# Binder mutations against an MmyB-like regulator

The target is a bacterial protein containing an MmyB-like transcription regulator ligand-binding domain.

Target sequence: MELPLRERNDLLLSAGYAPVYPQTPLDDPGLEHVRTALRHILTGHLPYPAIVVDARHELVLANDAFDLLTEGIAEHLLRPPINVLRLSLHPDGLASRIVNLEQWAQHILDRIPRDDLYEELSGYVPNAAPGPDHVGFAVPVRLRSARGELRLTTTITTFATALDVTVSELKLEAFLPADATTAALLAG

Starting binder: MKRFLDSEDEEPLEEYLERMARILDERNDDGDDEITFRISFMGYVFEARFYLDGDRYRPTVYLI

Structure prediction before any mutation:
Amino acid sequence: MELPLRERNDLLLSAGYAPVYPQTPLDDPGLEHVRTALRHILTGHLPYPAIVVDARHELVLANDAFDLLTEGIAEHLLRPPINVLRLSLHPDGLASRIVNLEQWAQHILDRIPRDDLYEELSGYVPNAAPGPDHVGFAVPVRLRSARGELRLTTTITTFATALDVTVSELKLEAFLPADATTAALLAG
Amino acid sequence: MKRFLDSEDEEPLEEYLERMARILDERNDDGDDEITFRISFMGYVFEARFYLDGDRYRPTVYLI
Repeated sequence: MELPLRERNDLLLSAGYAPVYPQTPLDDPGLEHVRTALRHILTGHLPYPAIVVDARHELVLANDAFDLLTEGIAEHLLRPPINVLRLSLHPDGLASRIVNLEQWAQHILDRIPRDDLYEELSGYVPNAAPGPDHVGFAVPVRLRSARGELRLTTTITTFATALDVTVSELKLEAFLPADATTAALLAG
Repeated sequence: MKRFLDSEDEEPLEEYLERMARILDERNDDGDDEITFRISFMGYVFEARFYLDGDRYRPTVYLI
């Protein structure tokens, strides 16, 4: 298994060499082709919600179906930079609409470092401790919406051959219907 | 891909891969012969390789 590009650069620097892999700001004109490709991919997933997030879990792009998920959320949570983990677990965000909130929060907290964000998020859902059913690997989120309860399975896709640190750290997250009822609700 | 698709738990992943292939087909004017993604799904990590076969991408999936 190869090291992430950022860690390869860090290793080179620690040994006295220059970094090899560039880190280009995502809004740089040199990455316009990347942004265009990401928007095309996001549009192609309609009517299923899909987003792109960065290494800090901040929203980079979203397709129009994501609006169904963010309906009615407090404006301060939707002001960029938007942290999508905070959006999901904050009491003024999605938390009140997530039927399996503790299970969903446990899933998130098990997959992030124990840093300031972890401490903030665990404070929103203090009962998100590991449980006996924690062997479920991808946990479908059960989310109330204007169209009914959505049951969504998530995928996270990364670009395995990226040669730029910024691009290599982007994550495409697609919210797939876990059942035919949800697929029908999303189709609208 | 047959080993991964015999399970009903893998059906959403199969649909995702088919949809991604169609998306890639729509953008393919002079596309790459192979496009590779890494996909996390249900606690597993897969490498999905999309090979250009004529004018259509075909996925092959490997568990990592």

All structures and binding effects here are computed, not measured.

## The Ala26, Glu27, Leu41 mutant

Introduced into the starting binder, alanine in place of Glu26, glutamate in place of Arg27 and leucine in place of Phe41 produce essentially no net change in predicted binding. Binder position 26 still only grazes target His40, while position 27 loses target Ala37. The smaller Leu41 keeps target Thr155 but loses Thr153. The parent stays.

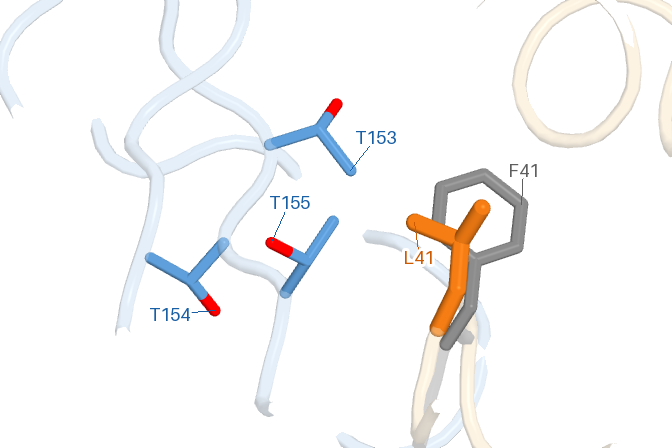
Leucine in place of Phe41 beside target Thr153 and Thr155, with the old side chain gray, the new orange and the target blue. In every panel, a dashed line is a polar contact in that particular model; the discussion ignores those that don't recur across predictions.

## The Ala16, His19, Val23 mutant

The mutant with alanine in place of Tyr16, histidine in place of Arg19 and valine in place of Ile23 is predicted to bind far worse, with no reliable pose. The original helix residues together cover target His40, Ile41, Gly44, His45 and Tyr48. Shrinking them all probably removes too much packing.

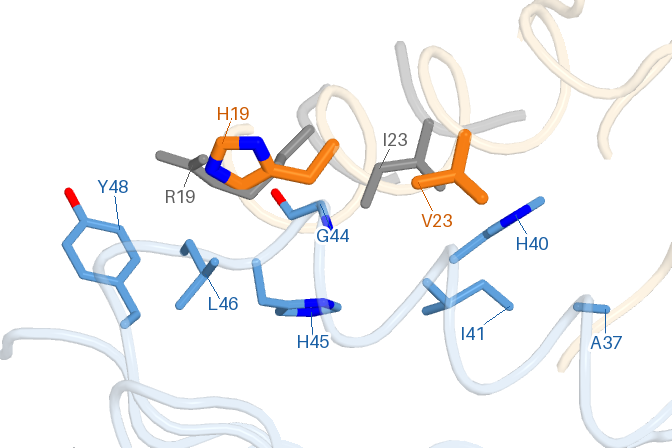
Valine in place of Ile23 and histidine in place of Arg19, near target His40, His45 and Tyr48.

## The Glu16 mutant

With glutamate in place of Tyr16, predicted binding goes up. The tyrosine packs against target His45, Ala174 and Leu176 and hydrogen-bonds to Thr157. Glutamate gives up Ala174 and Thr157 but hydrogen-bonds to His45. A carboxylate suits a histidine partner, which may explain the gain despite lost hydrogen bonds from binder Glu15 and Arg19. This mutant becomes the parent.

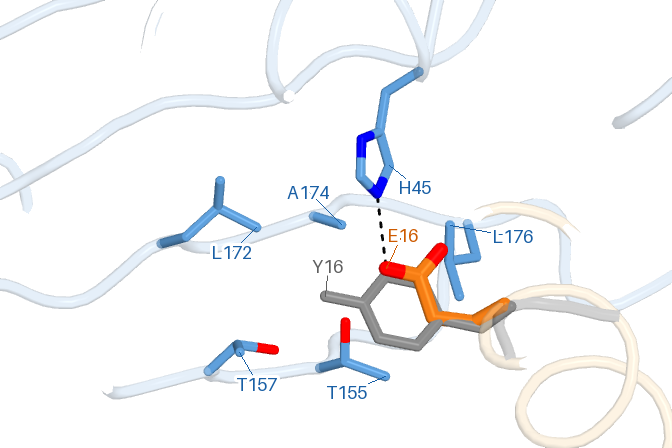
Glutamate in place of Tyr16, near target His45, Thr157 and Leu176.

## The Val19, Glu20 mutant

With valine in place of Arg19 and glutamate in place of Met20, the binder is predicted to hold the target far less firmly, and its pose is uncertain. Valine probably cannot span target His45 and Tyr48 as arginine does, and glutamate puts a charge where methionine meets the hydrophobic target Ile41.

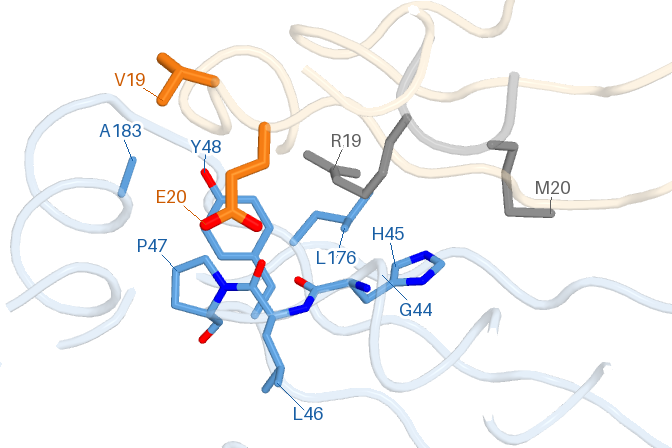
Valine in place of Arg19 and glutamate in place of Met20, laid onto the parent's pose near target His45 and Tyr48.

## The Glu40 mutant

Once glutamate is introduced in place of Ser40, the modelled interaction persists at about the same strength. This strand residue keeps its backbone hydrogen bond to target Ile156, adding packing there and a salt bridge to target Arg111. The cost of desolvating the charges may cancel the benefit. The parent stays.

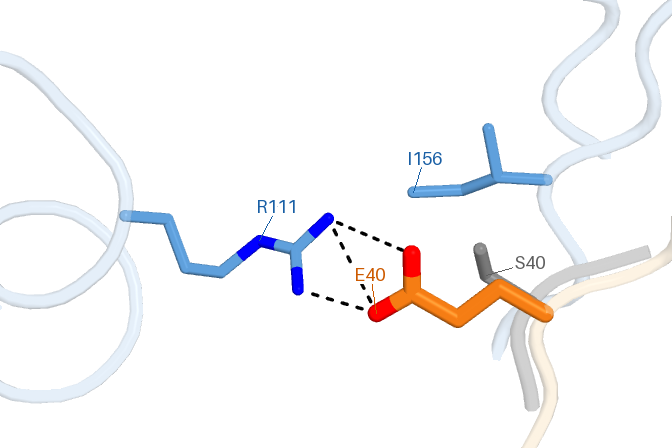
Glutamate in place of Ser40, with target Arg111 and Ile156.

## The Tyr27, Leu37 mutant

The predicted effect of tyrosine in place of Arg27 and leucine in place of Phe37 is roughly null. Tyr27 reaches target Ala37 and the His33 backbone, while Leu37 covers target Thr157 and Phe159 as phenylalanine does. Lost backbone hydrogen bonds at binder Ile23 and Thr36 may offset the additions.

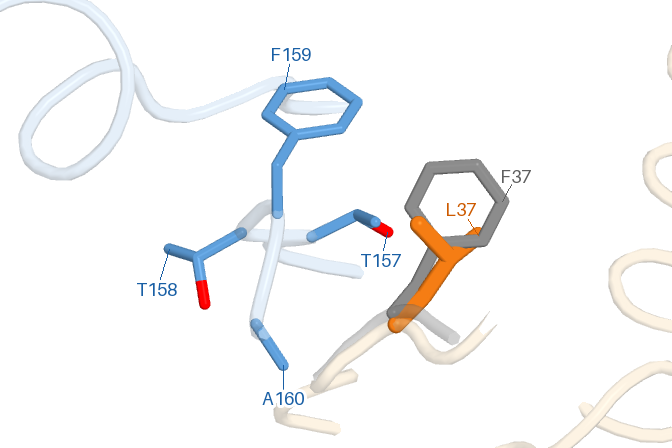
Leucine in place of Phe37, near target Thr157 and Phe159.

## The Tyr27, Gln42 mutant

Introduced into the parent, tyrosine in place of Arg27 and glutamine in place of Met42 produce little change in computed binding. Tyr27 again rests on target Ala37 and His40, but the polar Gln42 only brushes target Phe137, where methionine packs. Neither loop position appears decisive.

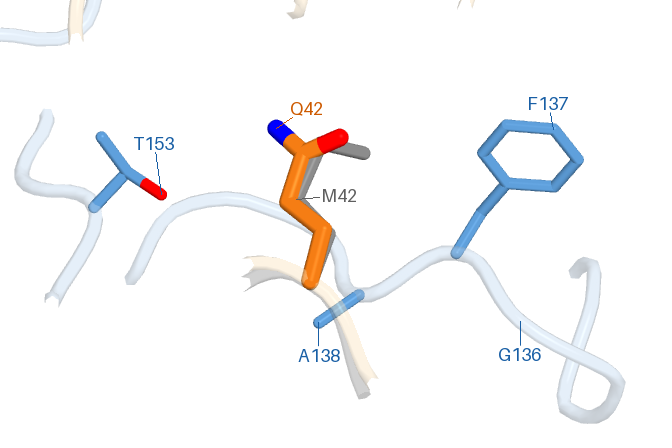
Glutamine in place of Met42, near target Phe137 and Ala138.

## The Leu36, Leu37, Glu40 mutant

The mutant with leucine in place of Thr36, leucine in place of Phe37 and glutamate in place of Ser40 is predicted to bind better. Leu36 keeps the backbone hydrogen bond to target Ala160 and extends its packing to Thr161. Leu37 preserves the old contacts, Glu40 leans on target Ile156, and binder Glu26 gains a backbone hydrogen bond to target His40. Leu36 is the only previously untried mutation, but it is not isolated, so the credit is shared. All three carry forward.

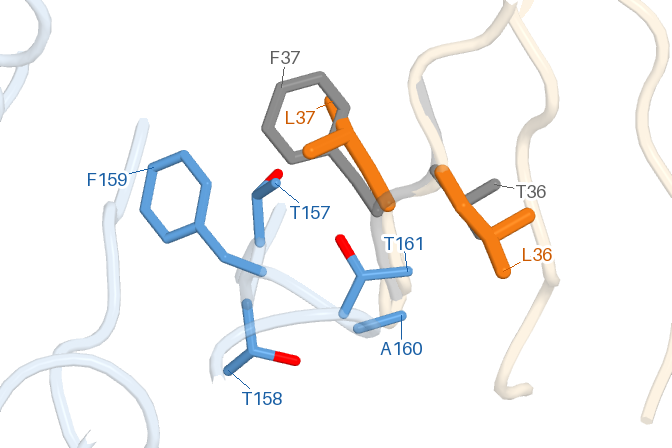
Leucine in place of Phe37 and of Thr36, along target Thr157 to Thr161.

## The Val23, Phe43 mutant

With valine in place of Ile23 and phenylalanine in place of Gly43, predicted binding drops sharply. Val23 keeps target Ile41 and Gly44 but loses both packing and a backbone hydrogen bond at His40. Phe43 gains target Ala138, though replacing a flexible glycine may strain the binder's loop. Either mutation could be responsible.

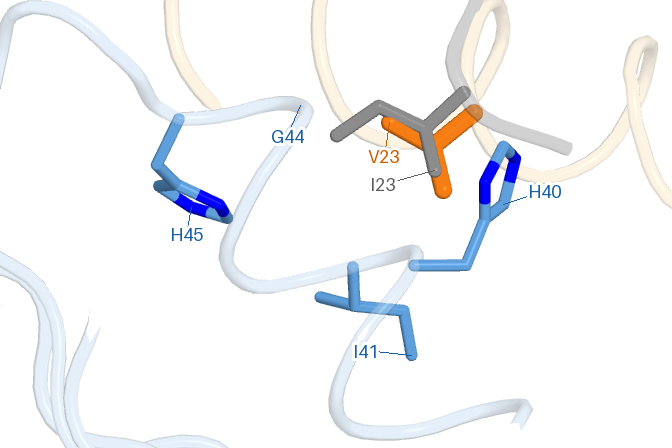
Valine in place of Ile23, facing target His40, Ile41 and Gly44.

## The Ser37, Thr40, Asn41 mutant

With serine in place of Leu37, threonine in place of Glu40 and asparagine in place of Phe41, the binder is expected to hold far less firmly, and no dependable pose emerges. Small polar groups at binder positions 37 and 41 probably cannot replace the hydrophobic cover over target Thr155, Thr157 and Phe159.

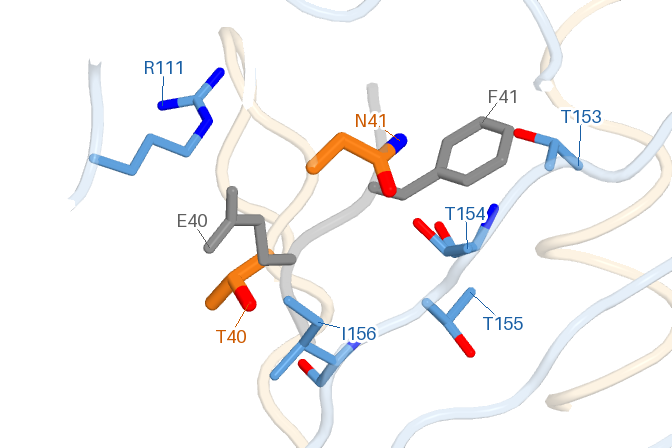
Threonine in place of Glu40 and asparagine in place of Phe41, laid onto the parent's pose near target Thr155 and Ile156.

## The Lys19, Val36 mutant

Once lysine in place of Arg19 and valine in place of Leu36 are introduced, the predicted interaction weakens. Both keep their partners, target His45 and Tyr48 for Lys19 and target Ala160 and Thr161 for Val36, so their own contacts do not explain the loss. Elsewhere, binder Ile23 and Glu26 lose contacts with target His40, hinting at a small shift.

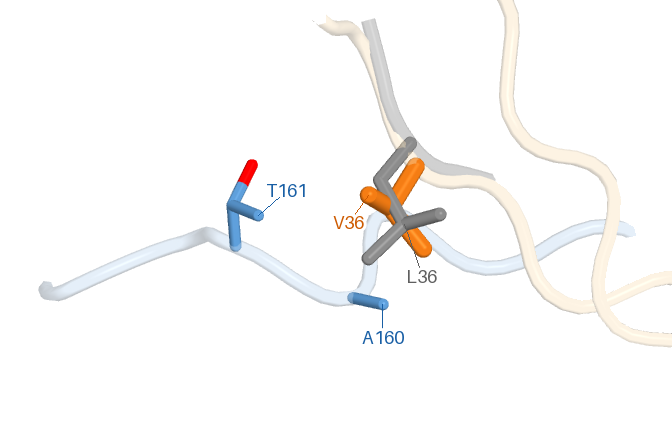
Valine in place of Leu36, beside target Ala160 and Thr161.

## The His8 mutant

The computed effect of histidine in place of Glu8 is about null. Neither side chain at this helix position touches the target consistently, and the parent stays.

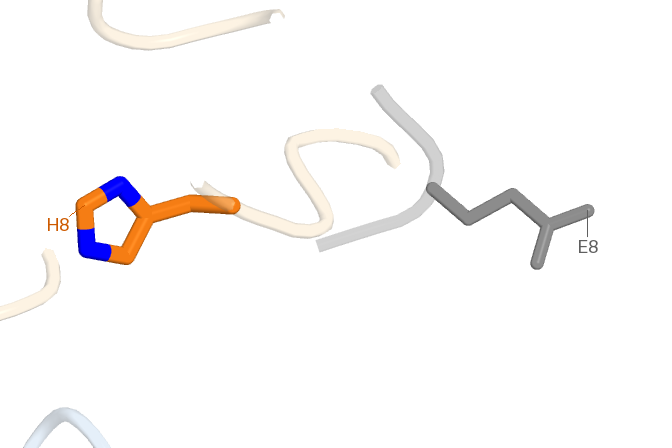
Histidine in place of Glu8, with the parent laid onto the mutant's pose and no target residue close enough to draw.

## The Met39, Ser40 mutant

Introduced into the parent, methionine in place of Ile39 and serine in place of Glu40 produce a loss in predicted binding. Met39 still covers target Thr155 and Thr157, but Ser40 no longer packs against target Ile156, and binder Leu36 loses its backbone hydrogen bond to target Ala160. Since exchanging serine and glutamate alone matters little earlier, losing the strand-favoring isoleucine is a plausible, unproven cause.

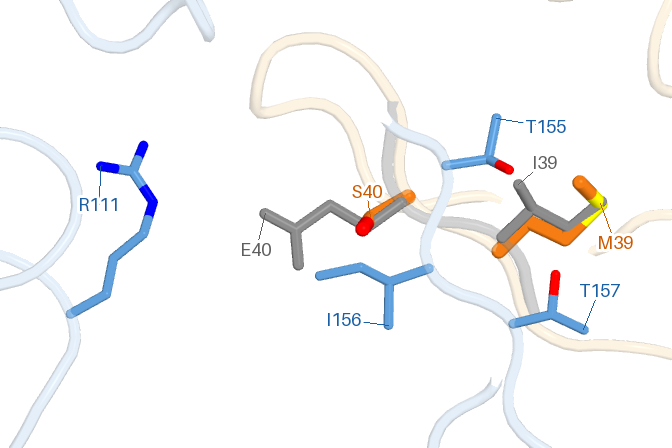
Serine in place of Glu40 and methionine in place of Ile39, near target Thr155 to Thr157.

## The Gly19, Val23 mutant

The mutant with glycine in place of Arg19 and valine in place of Ile23 is predicted to bind far worse, with no trustworthy pose. Glycine offers no side chain to target His45 and Tyr48 and tends to destabilize helices, while valine probably weakens contact with target His40.

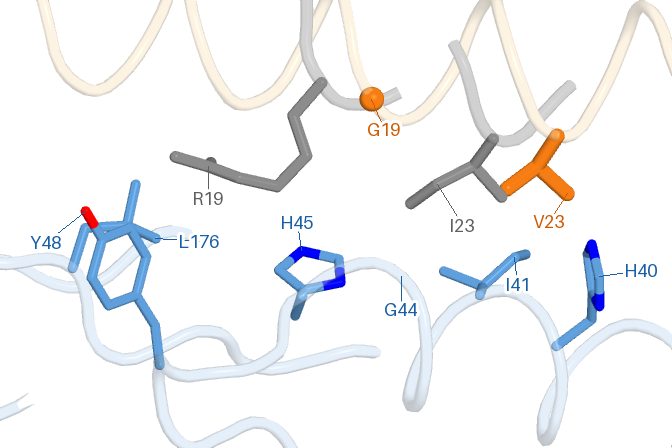
Valine in place of Ile23 and glycine in place of Arg19, near target His40, His45 and Tyr48.

## The His4, Ile12 mutant

With histidine in place of Phe4 and isoleucine in place of Pro12, predicted binding goes up. Binder position 4 has no lasting target contact either way. Pro12, on the helix, touches only target Thr153, whereas Ile12 also reaches Leu176 and Ala178. That wider nonpolar contact is the likelier cause, although it is not tested alone. Both mutations are kept.

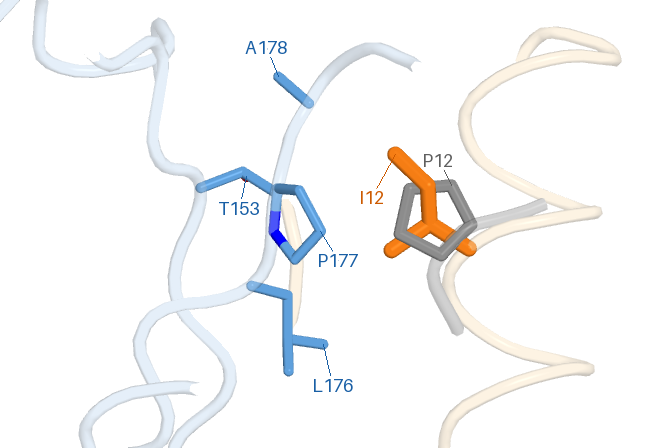
Isoleucine in place of Pro12, with target Thr153, Leu176 and Ala178.

## The final design and what the target favors

The best design carries His4, Ile12, Glu16, Leu36, Leu37 and Glu40. It is predicted to bind far better than the start, with a confidently modelled interface.

Final binder: MKRHLDSEDEEILEEELERMARILDERNDDGDDEILLRIEFMGYVFEARFYLDGDRYRPTVYLI

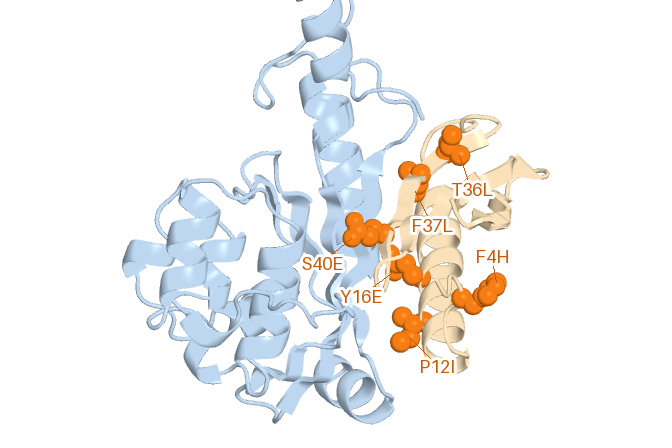
The final complex, with the target pale blue, the binder pale orange and the mutated side chains as orange spheres.

On the binder's helix, the predictions favor hydrophobic Ile12 against target Leu176 and Ala178, Glu16 hydrogen-bonding to target His45, and long Arg19 across target His45 and Tyr48. Binder Met20 and Ile23 supply nonpolar cover around target Ile41.

On the binder's strand, they favor backbone pairing with target Ile156, Thr158 and Ala160, supported by hydrophobic side chains at binder positions 36, 37, 39 and 41. Binder Glu40 can form a salt bridge with target Arg111, but adds little alone.

The predictions argue against replacing binder Arg19, shortening Ile23, placing charge at position 20 or making positions 37 and 41 small and polar, though each warning comes from combined mutations. Binder positions 8, 27 and 42 appear more tolerant.